Mutating a helical minibinder against adenosine 5'-phosphosulfate reductase

The target was this Rhodococcus opacus sequence: MSVDLSSATEGDLRELAARGAASLEGASARELLQWTEETFGSGASEGTGYRNSFIVASNMQDGVLVHLAAQVHPGVDVLFLDTGYHFAETIGTRDAVEQVYGVNVINARAEASVAEQDAAEGKDLFAREPNRCCALRKVAPLKKTLAGYKAWVTGIRRVEAPTRANAPLISFDDAFGLVKINPIAAWSDEDMQSYIDEHSILVNPLVDEGYPSIGCAPCTSKPAPGSDPRSGRWAGQAKTECGLHAS

The 64-residue binder started as: QKLEEEIRKIVKRFARLFRRLVRKFRRSGGNDEESREKFIRTFRILLRMFARQIRRILRRNRRR

The predicted pose of the binder on its target:
Amino acid sequence: MSVDLSSATEGDLRELAARGAASLEGASARELLQWTEETFGSGASEGTGYRNSFIVASNMQDGVLVHLAAQVHPGVDVLFLDTGYHFAETIGTRDAVEQVYGVNVINARAEASVAEQDAAEGKDLFAREPNRCCALRKVAPLKKTLAGYKAWVTGIRRVEAPTRANAPLISFDDAFGLVKINPIAAWSDEDMQSYIDEHSILVNPLVDEGYPSIGCAPCTSKPAPGSDPRSGRWAGQAKTECGLHAS
Amino acid sequence: QKLEEEIRKIVKRFARLFRRLVRKFRRSGGNDEESREKFIRTFRILLRMFARQIRRILRRNRRR
Repeated sequence: MSVDLSSATEGDLRELAARGAASLEGASARELLQWTEETFGSGASEGTGYRNSFIVASNMQDGVLVHLAAQVHPGVDVLFLDTGYHFAETIGTRDAVEQVYGVNVINARAEASVAEQDAAEGKDLFAREPNRCCALRKVAPLKKTLAGYKAWVTGIRRVEAPTRANAPLISFDDAFGLVKINPIAAWSDEDMQSYIDEHSILVNPLVDEGYPSIGCAPCTSKPAPGSDPRSGRWAGQAKTECGLHAS
Repeated sequence: QKLEEEIRKIVKRFARLFRRLVRKFRRSGGNDEESREKFIRTFRILLRMFARQIRRILRRNRRR
């Protein structure tokens, strides 16, 4: 018996996540996305295209997750956190992914522009208080956007960082109050590269230019060759995660 | 041949992207320095993505 998503409570979503996690232990990315489509792919649209009860998050480092999701839900909603600080290459990748994969990019933006934020909080908040900058420009707009959905799909892979090593495939995301699916959590770097090569996936040009982990331009630098790929994120600061994937 | 087919797909894909970019630039009027700089920058980014895909196809073909 399926849950009516339009009236689903937080408890209903927790139960859906628990059942999904139990039945899909060890499942492939395709199986996880198929379950996501079956569970959340209908009932949210009001007859205006490819809207659905789930959204796919992409930082536009590559188009792998978006390509996978588009296979099960053509025209899928894709969440992009448009912080106002992205490299031009990231914006260009977003535009290319939207066009080529035929997806619907939803740009989640902070209420204040960068200029308005500088005026209110002082210049370069990212340098002075990076946690507060991320809260204002990433976490808040993410929360606002996710409030319209019952599930979100992310590209977290366990090999990406020690903080991600135990990321579940399906869970209830307490921070944002919805179901979270990590279809490629188990993928190695080899799995990623094989998929990219097999499907000629669009990849942010900065990846080949010494940026193995790409975020906002002021908080992203080139790591030393052979070092931890994320060591270029908030280099010289204690911060290692943005707070988007606490669960 | 498989190599030729892969290259043709990539060329067709990027031709569509370049045409879309040019259309957006024309619709913006294209008169001010900021709009022109954005167009040139975006165009260069698409060229870099295109070159990357071609290089990877050629690299894979050499290693076989």

The site comprised a target helix spanning Glu89 to Val100 and a neighboring helix-and-loop stretch from Gln193 to Asp208. The binder met it with two helices. All structures and effects on binding here were computed, not measured, and may be mistaken. Mutations refer to the binder, and each design was compared with the best so far, called the parent sequence.

With p.Leu21Asn, the modelled interaction got much stronger. Leu21, in the first helix, had made no steady contact, whereas asparagine hydrogen-bonded to target Gln99, plausibly because two amides pair well. Binder Arg20 also gained contact with target Val100. The mutation was kept.

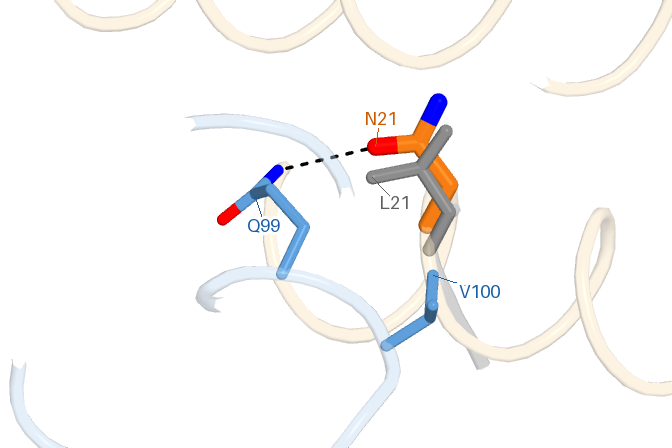
The p.Leu21Asn site is shown near target Gln99 and Val100, with the old side chain gray (laid onto the new pose), the new one orange and target residues blue. Throughout, dashed lines are the polar contacts of just the one model drawn; some don't hold up in repeat predictions, and the text doesn't count them.

The predicted effect of p.Ala15Val was strongly negative. Ala15, in the first helix, had no steady target contact, and the variant could not be placed reliably. Contacts did not explain this, though β-branched valine generally suits helices less than alanine.

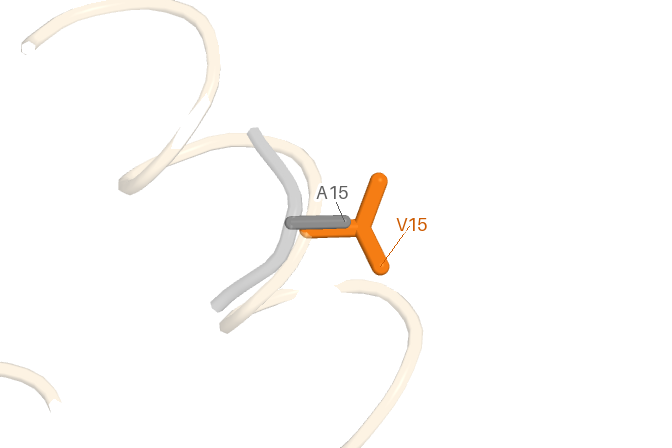
The p.Ala15Val site is shown, with no target residue near enough to draw.

The p.Lys24Glu design was far inferior by the score. Lys24, in the first helix, had rested against target Gln99. No dependable binding pose emerged with glutamate, perhaps because nearby target Glu98 repelled it.

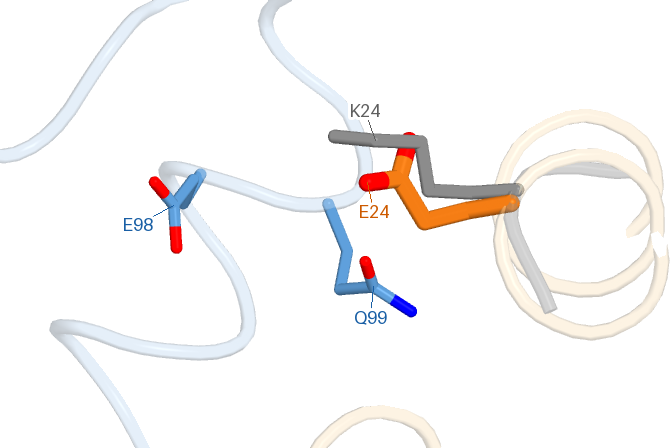
The p.Lys24Glu variant is laid onto the parent's pose beside target Glu98 and Gln99.

For p.Arg20Glu/p.Arg41Gln, the modelled interaction became much weaker. Arg20 had hydrogen-bonded to the backbone of target Val100. Arg41, in the second helix, had lain against target Ile91 and Gly92 and formed a salt bridge with Asp95, despite the like charge of nearby Arg94. The variant's placement was uncertain, and neither mutation could be blamed alone.

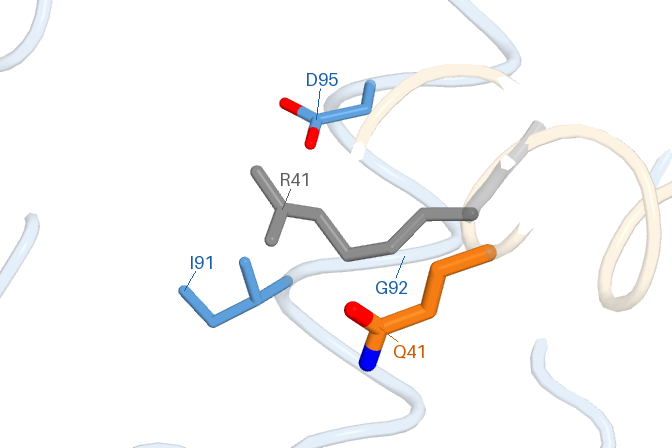
The p.Arg41Gln site is laid onto the parent's pose near target Ile91, Gly92 and Asp95.

The pair p.Arg13His/p.Arg48Ala had a positive predicted effect. Arg13 had hydrogen-bonded to target Ser200 and the Glu198 backbone, while histidine only grazed His199 and Ser200. Alanine gave up Arg48's contact with target Pro205 and salt bridge to Glu209. Binder Gln53, however, gained hydrogen bonds to target Ser200 and the Asp197 backbone, so shorter side chains may have let the second helix settle differently. Both mutations were carried forward.

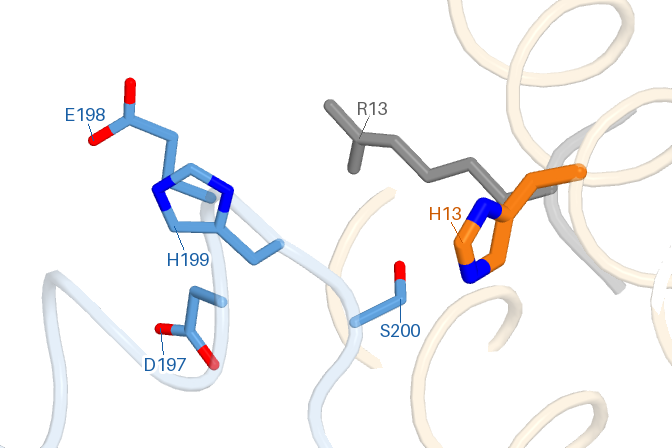
The p.Arg13His site is shown with target Asp197, Glu198, His199 and Ser200.

With p.Lys24Val/p.Lys38Val, the predicted effect was sharply negative. Position 24 lost hydrogen bonds to the backbone of target Glu98 and Gln99. Position 38, in the second helix, still touched Gln99 but lost its contact with Asp95 and salt bridge to Glu98. Binder Asn21's hydrogen bond vanished too. Removing both positive charges beside this acidic patch may have been costly.

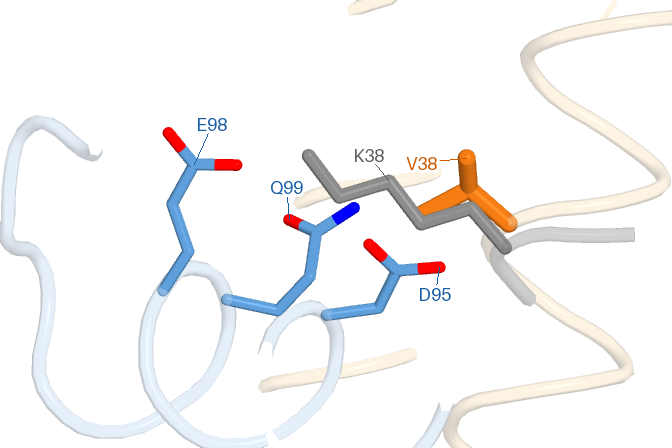
The p.Lys38Val site is shown with target Asp95, Glu98 and Gln99.

By the score, p.Lys24Ala/p.Gln53His was superior. Alanine barely reached target Gln99, so lysine's backbone hydrogen bonds were evidently dispensable in this combination. His53, in the second helix, traded glutamine's hydrogen bonds for one to the target Ile201 backbone and lay against Ile196 and Ser200, consistent with a ring that can both pack and hydrogen-bond. Both mutations entered the parent sequence.

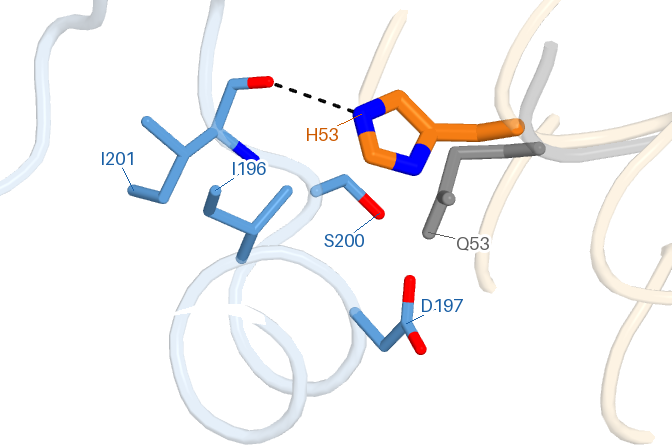
The p.Gln53His site is shown with target Ile196, Asp197, Ser200 and Ile201.

The modelled interaction got stronger with p.Thr42Ile/p.Met49Asn. Thr42 had hydrogen-bonded to the backbone of target Asp95 and Ala96, whereas isoleucine offered a larger nonpolar surface to Asp95, Ala96 and Gln99. Asn49 retained methionine's contact with target Leu202 and exchanged packing on Val203 and Pro205 for a hydrogen bond to the Val203 backbone, a natural partner for an amide. Binder Arg55 also gained a salt bridge to target Asp208. Both mutations were kept, their separate contributions unresolved.

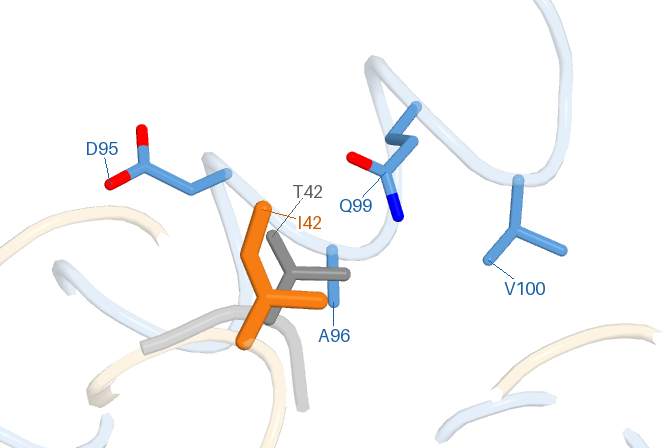
The p.Thr42Ile site is shown with target Asp95, Ala96, Gln99 and Val100.

The p.Lys38Glu/p.Arg56His design was inferior by the score. Glu38 lost lysine's contacts with target Asp95 and Glu98. His56 still touched target Asp197, but through a hydrogen bond and packing instead of arginine's salt bridge. Both changes reduced charge complementarity, a likely cause.

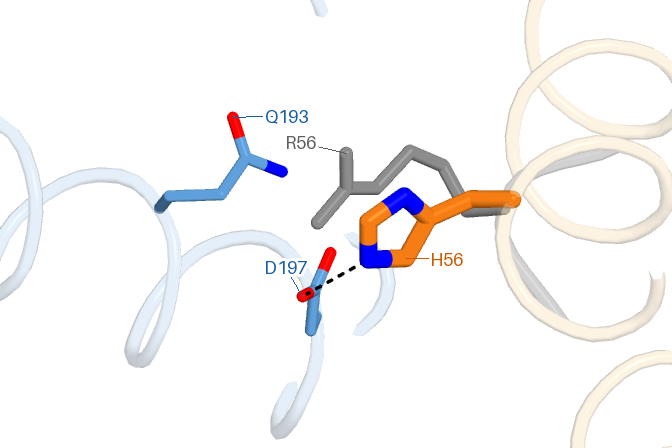
The p.Arg56His site is shown with target Gln193 and Asp197.

For p.Arg20Asp/p.Leu58Ile, the predicted effect was neutral, and the parent sequence stood. Aspartate only brushed target Gln99, giving up arginine's hydrogen bonds to the Gln99 and Val100 backbone. Position 58 had no steady target contact with either side chain.

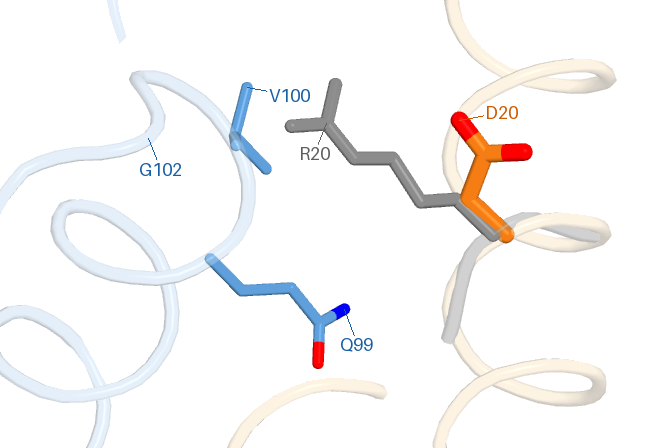
The p.Arg20Asp site is shown with target Gln99, Val100 and Gly102.

On its own, p.Arg20Asp left the modelled interaction essentially unchanged and was not kept. The same hydrogen bonds disappeared, suggesting that they contributed little. This also cast suspicion on p.Arg41Gln in the earlier pair, although that design had a different parent and glutamate at position 20.

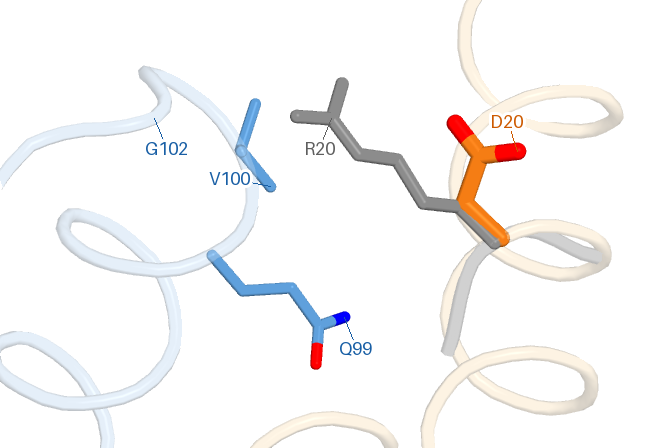
The single p.Arg20Asp mutation is shown near target Gln99, Val100 and Gly102.

The p.His53Thr design was about level by the score and was not adopted. Threonine scarcely met target Ser200 and lost histidine's contacts with Ile196 and Ile201, while binder Arg52 gained packing against target Asp208. The ring was apparently not essential.

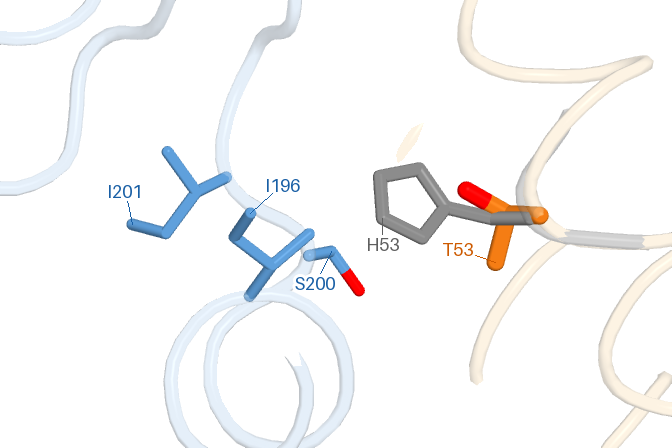
The p.His53Thr site is shown with target Ile196, Ser200 and Ile201.

Combining p.Arg20Asp/p.His53Ser had little predicted effect, leaving the parent sequence in place. Asp20 again only skimmed target Gln99, and Ser53 made no steady contact. Binder Lys38 also lost its salt bridge to target Glu98, so that bond alone probably did not explain the earlier setbacks involving position 38.

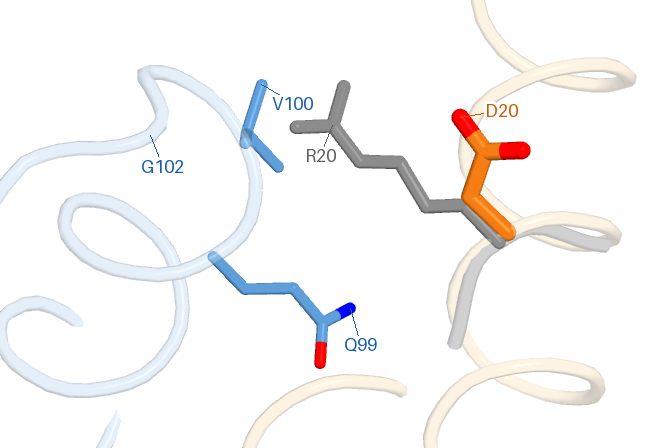
The p.Arg20Asp site in this pair is shown with target Gln99, Val100 and Gly102.

With p.Ile45His/p.His53Leu, the modelled interaction weakened greatly. Ile45, in the second helix, had nestled among target Glu89, Gly92, Thr93, Ala96 and Pro205. Histidine kept most of these neighbors, reached Leu202 and hydrogen-bonded to Thr93. Leu53 touched only target Ser200, and binder Arg55 lost its salt bridge. Since position 53 had tolerated lost contacts, a polar ring in the largely nonpolar niche at 45 seemed the likelier cause, though this was not isolated.

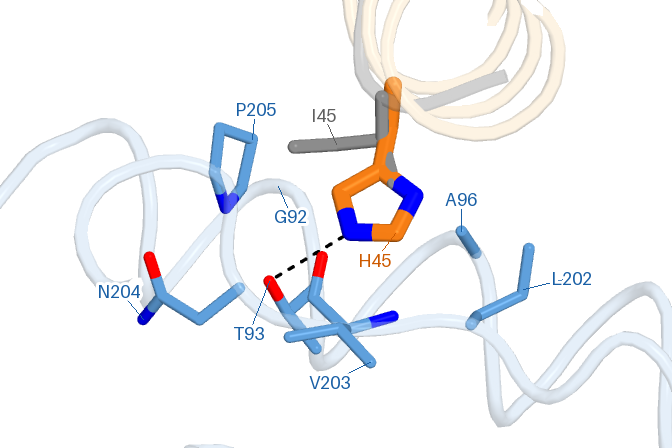
The p.Ile45His site is shown with target Gly92, Thr93, Ala96 and Leu202 through Pro205.

The predicted effect of p.Asn21Leu/p.Ile42Glu was strongly negative, and the binder could not be positioned reliably. Leucine could not make Asn21's hydrogen bond to target Gln99. Glutamate replaced nonpolar packing with a negative charge beside target Asp95. Either change could have been responsible.

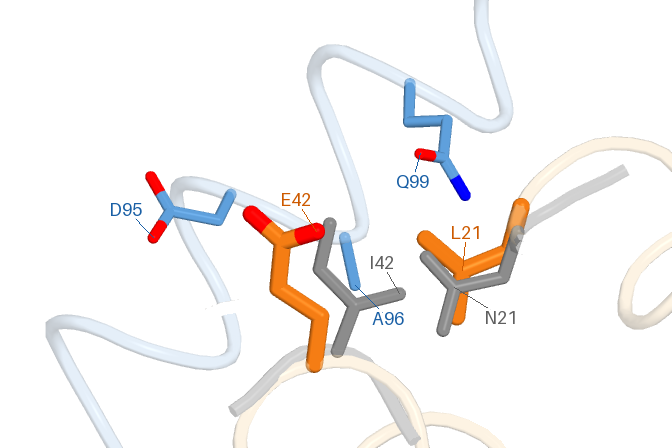
The p.Asn21Leu/p.Ile42Glu variant is laid onto the parent's pose near target Asp95, Ala96 and Gln99.

The best design overall carried p.Arg13His/p.Leu21Asn/p.Lys24Ala/p.Thr42Ile/p.Arg48Ala/p.Met49Asn/p.Gln53His. It was far superior to the start by the score, with a confidently predicted interface.

Its sequence was: QKLEEEIRKIVKHFARLFRRNVRAFRRSGGNDEESREKFIRIFRILLANFARHIRRILRRNRRR

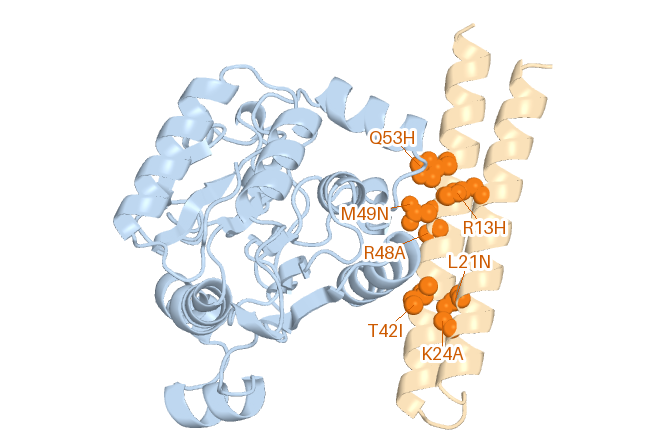
The final complex is shown with the target pale blue, the binder pale orange and the mutated side chains as orange spheres.

The predictions favored a binder whose second helix carried most of the interface, with nonpolar Ile42 and Ile45 against the target helix around Ala96, and Asn49 reaching the Val203 backbone. Positive side chains flanked this core: Lys38 and Arg41 faced target Glu98 and Asp95, Arg52 and Arg55 faced Asp208, and Arg56 and Arg60 faced Asp197. In the first helix, asparagine at 21, paired with target Gln99, was the only gain traced to a single mutation. Position 20 tolerated aspartate, and 53 tolerated small polar residues. The predictions argued against valine at 15 and glutamate at 24 and, less certainly because these came in pairs, against glutamate at 42, histidine at 45, and removing positive charge at 38, 41 or 56.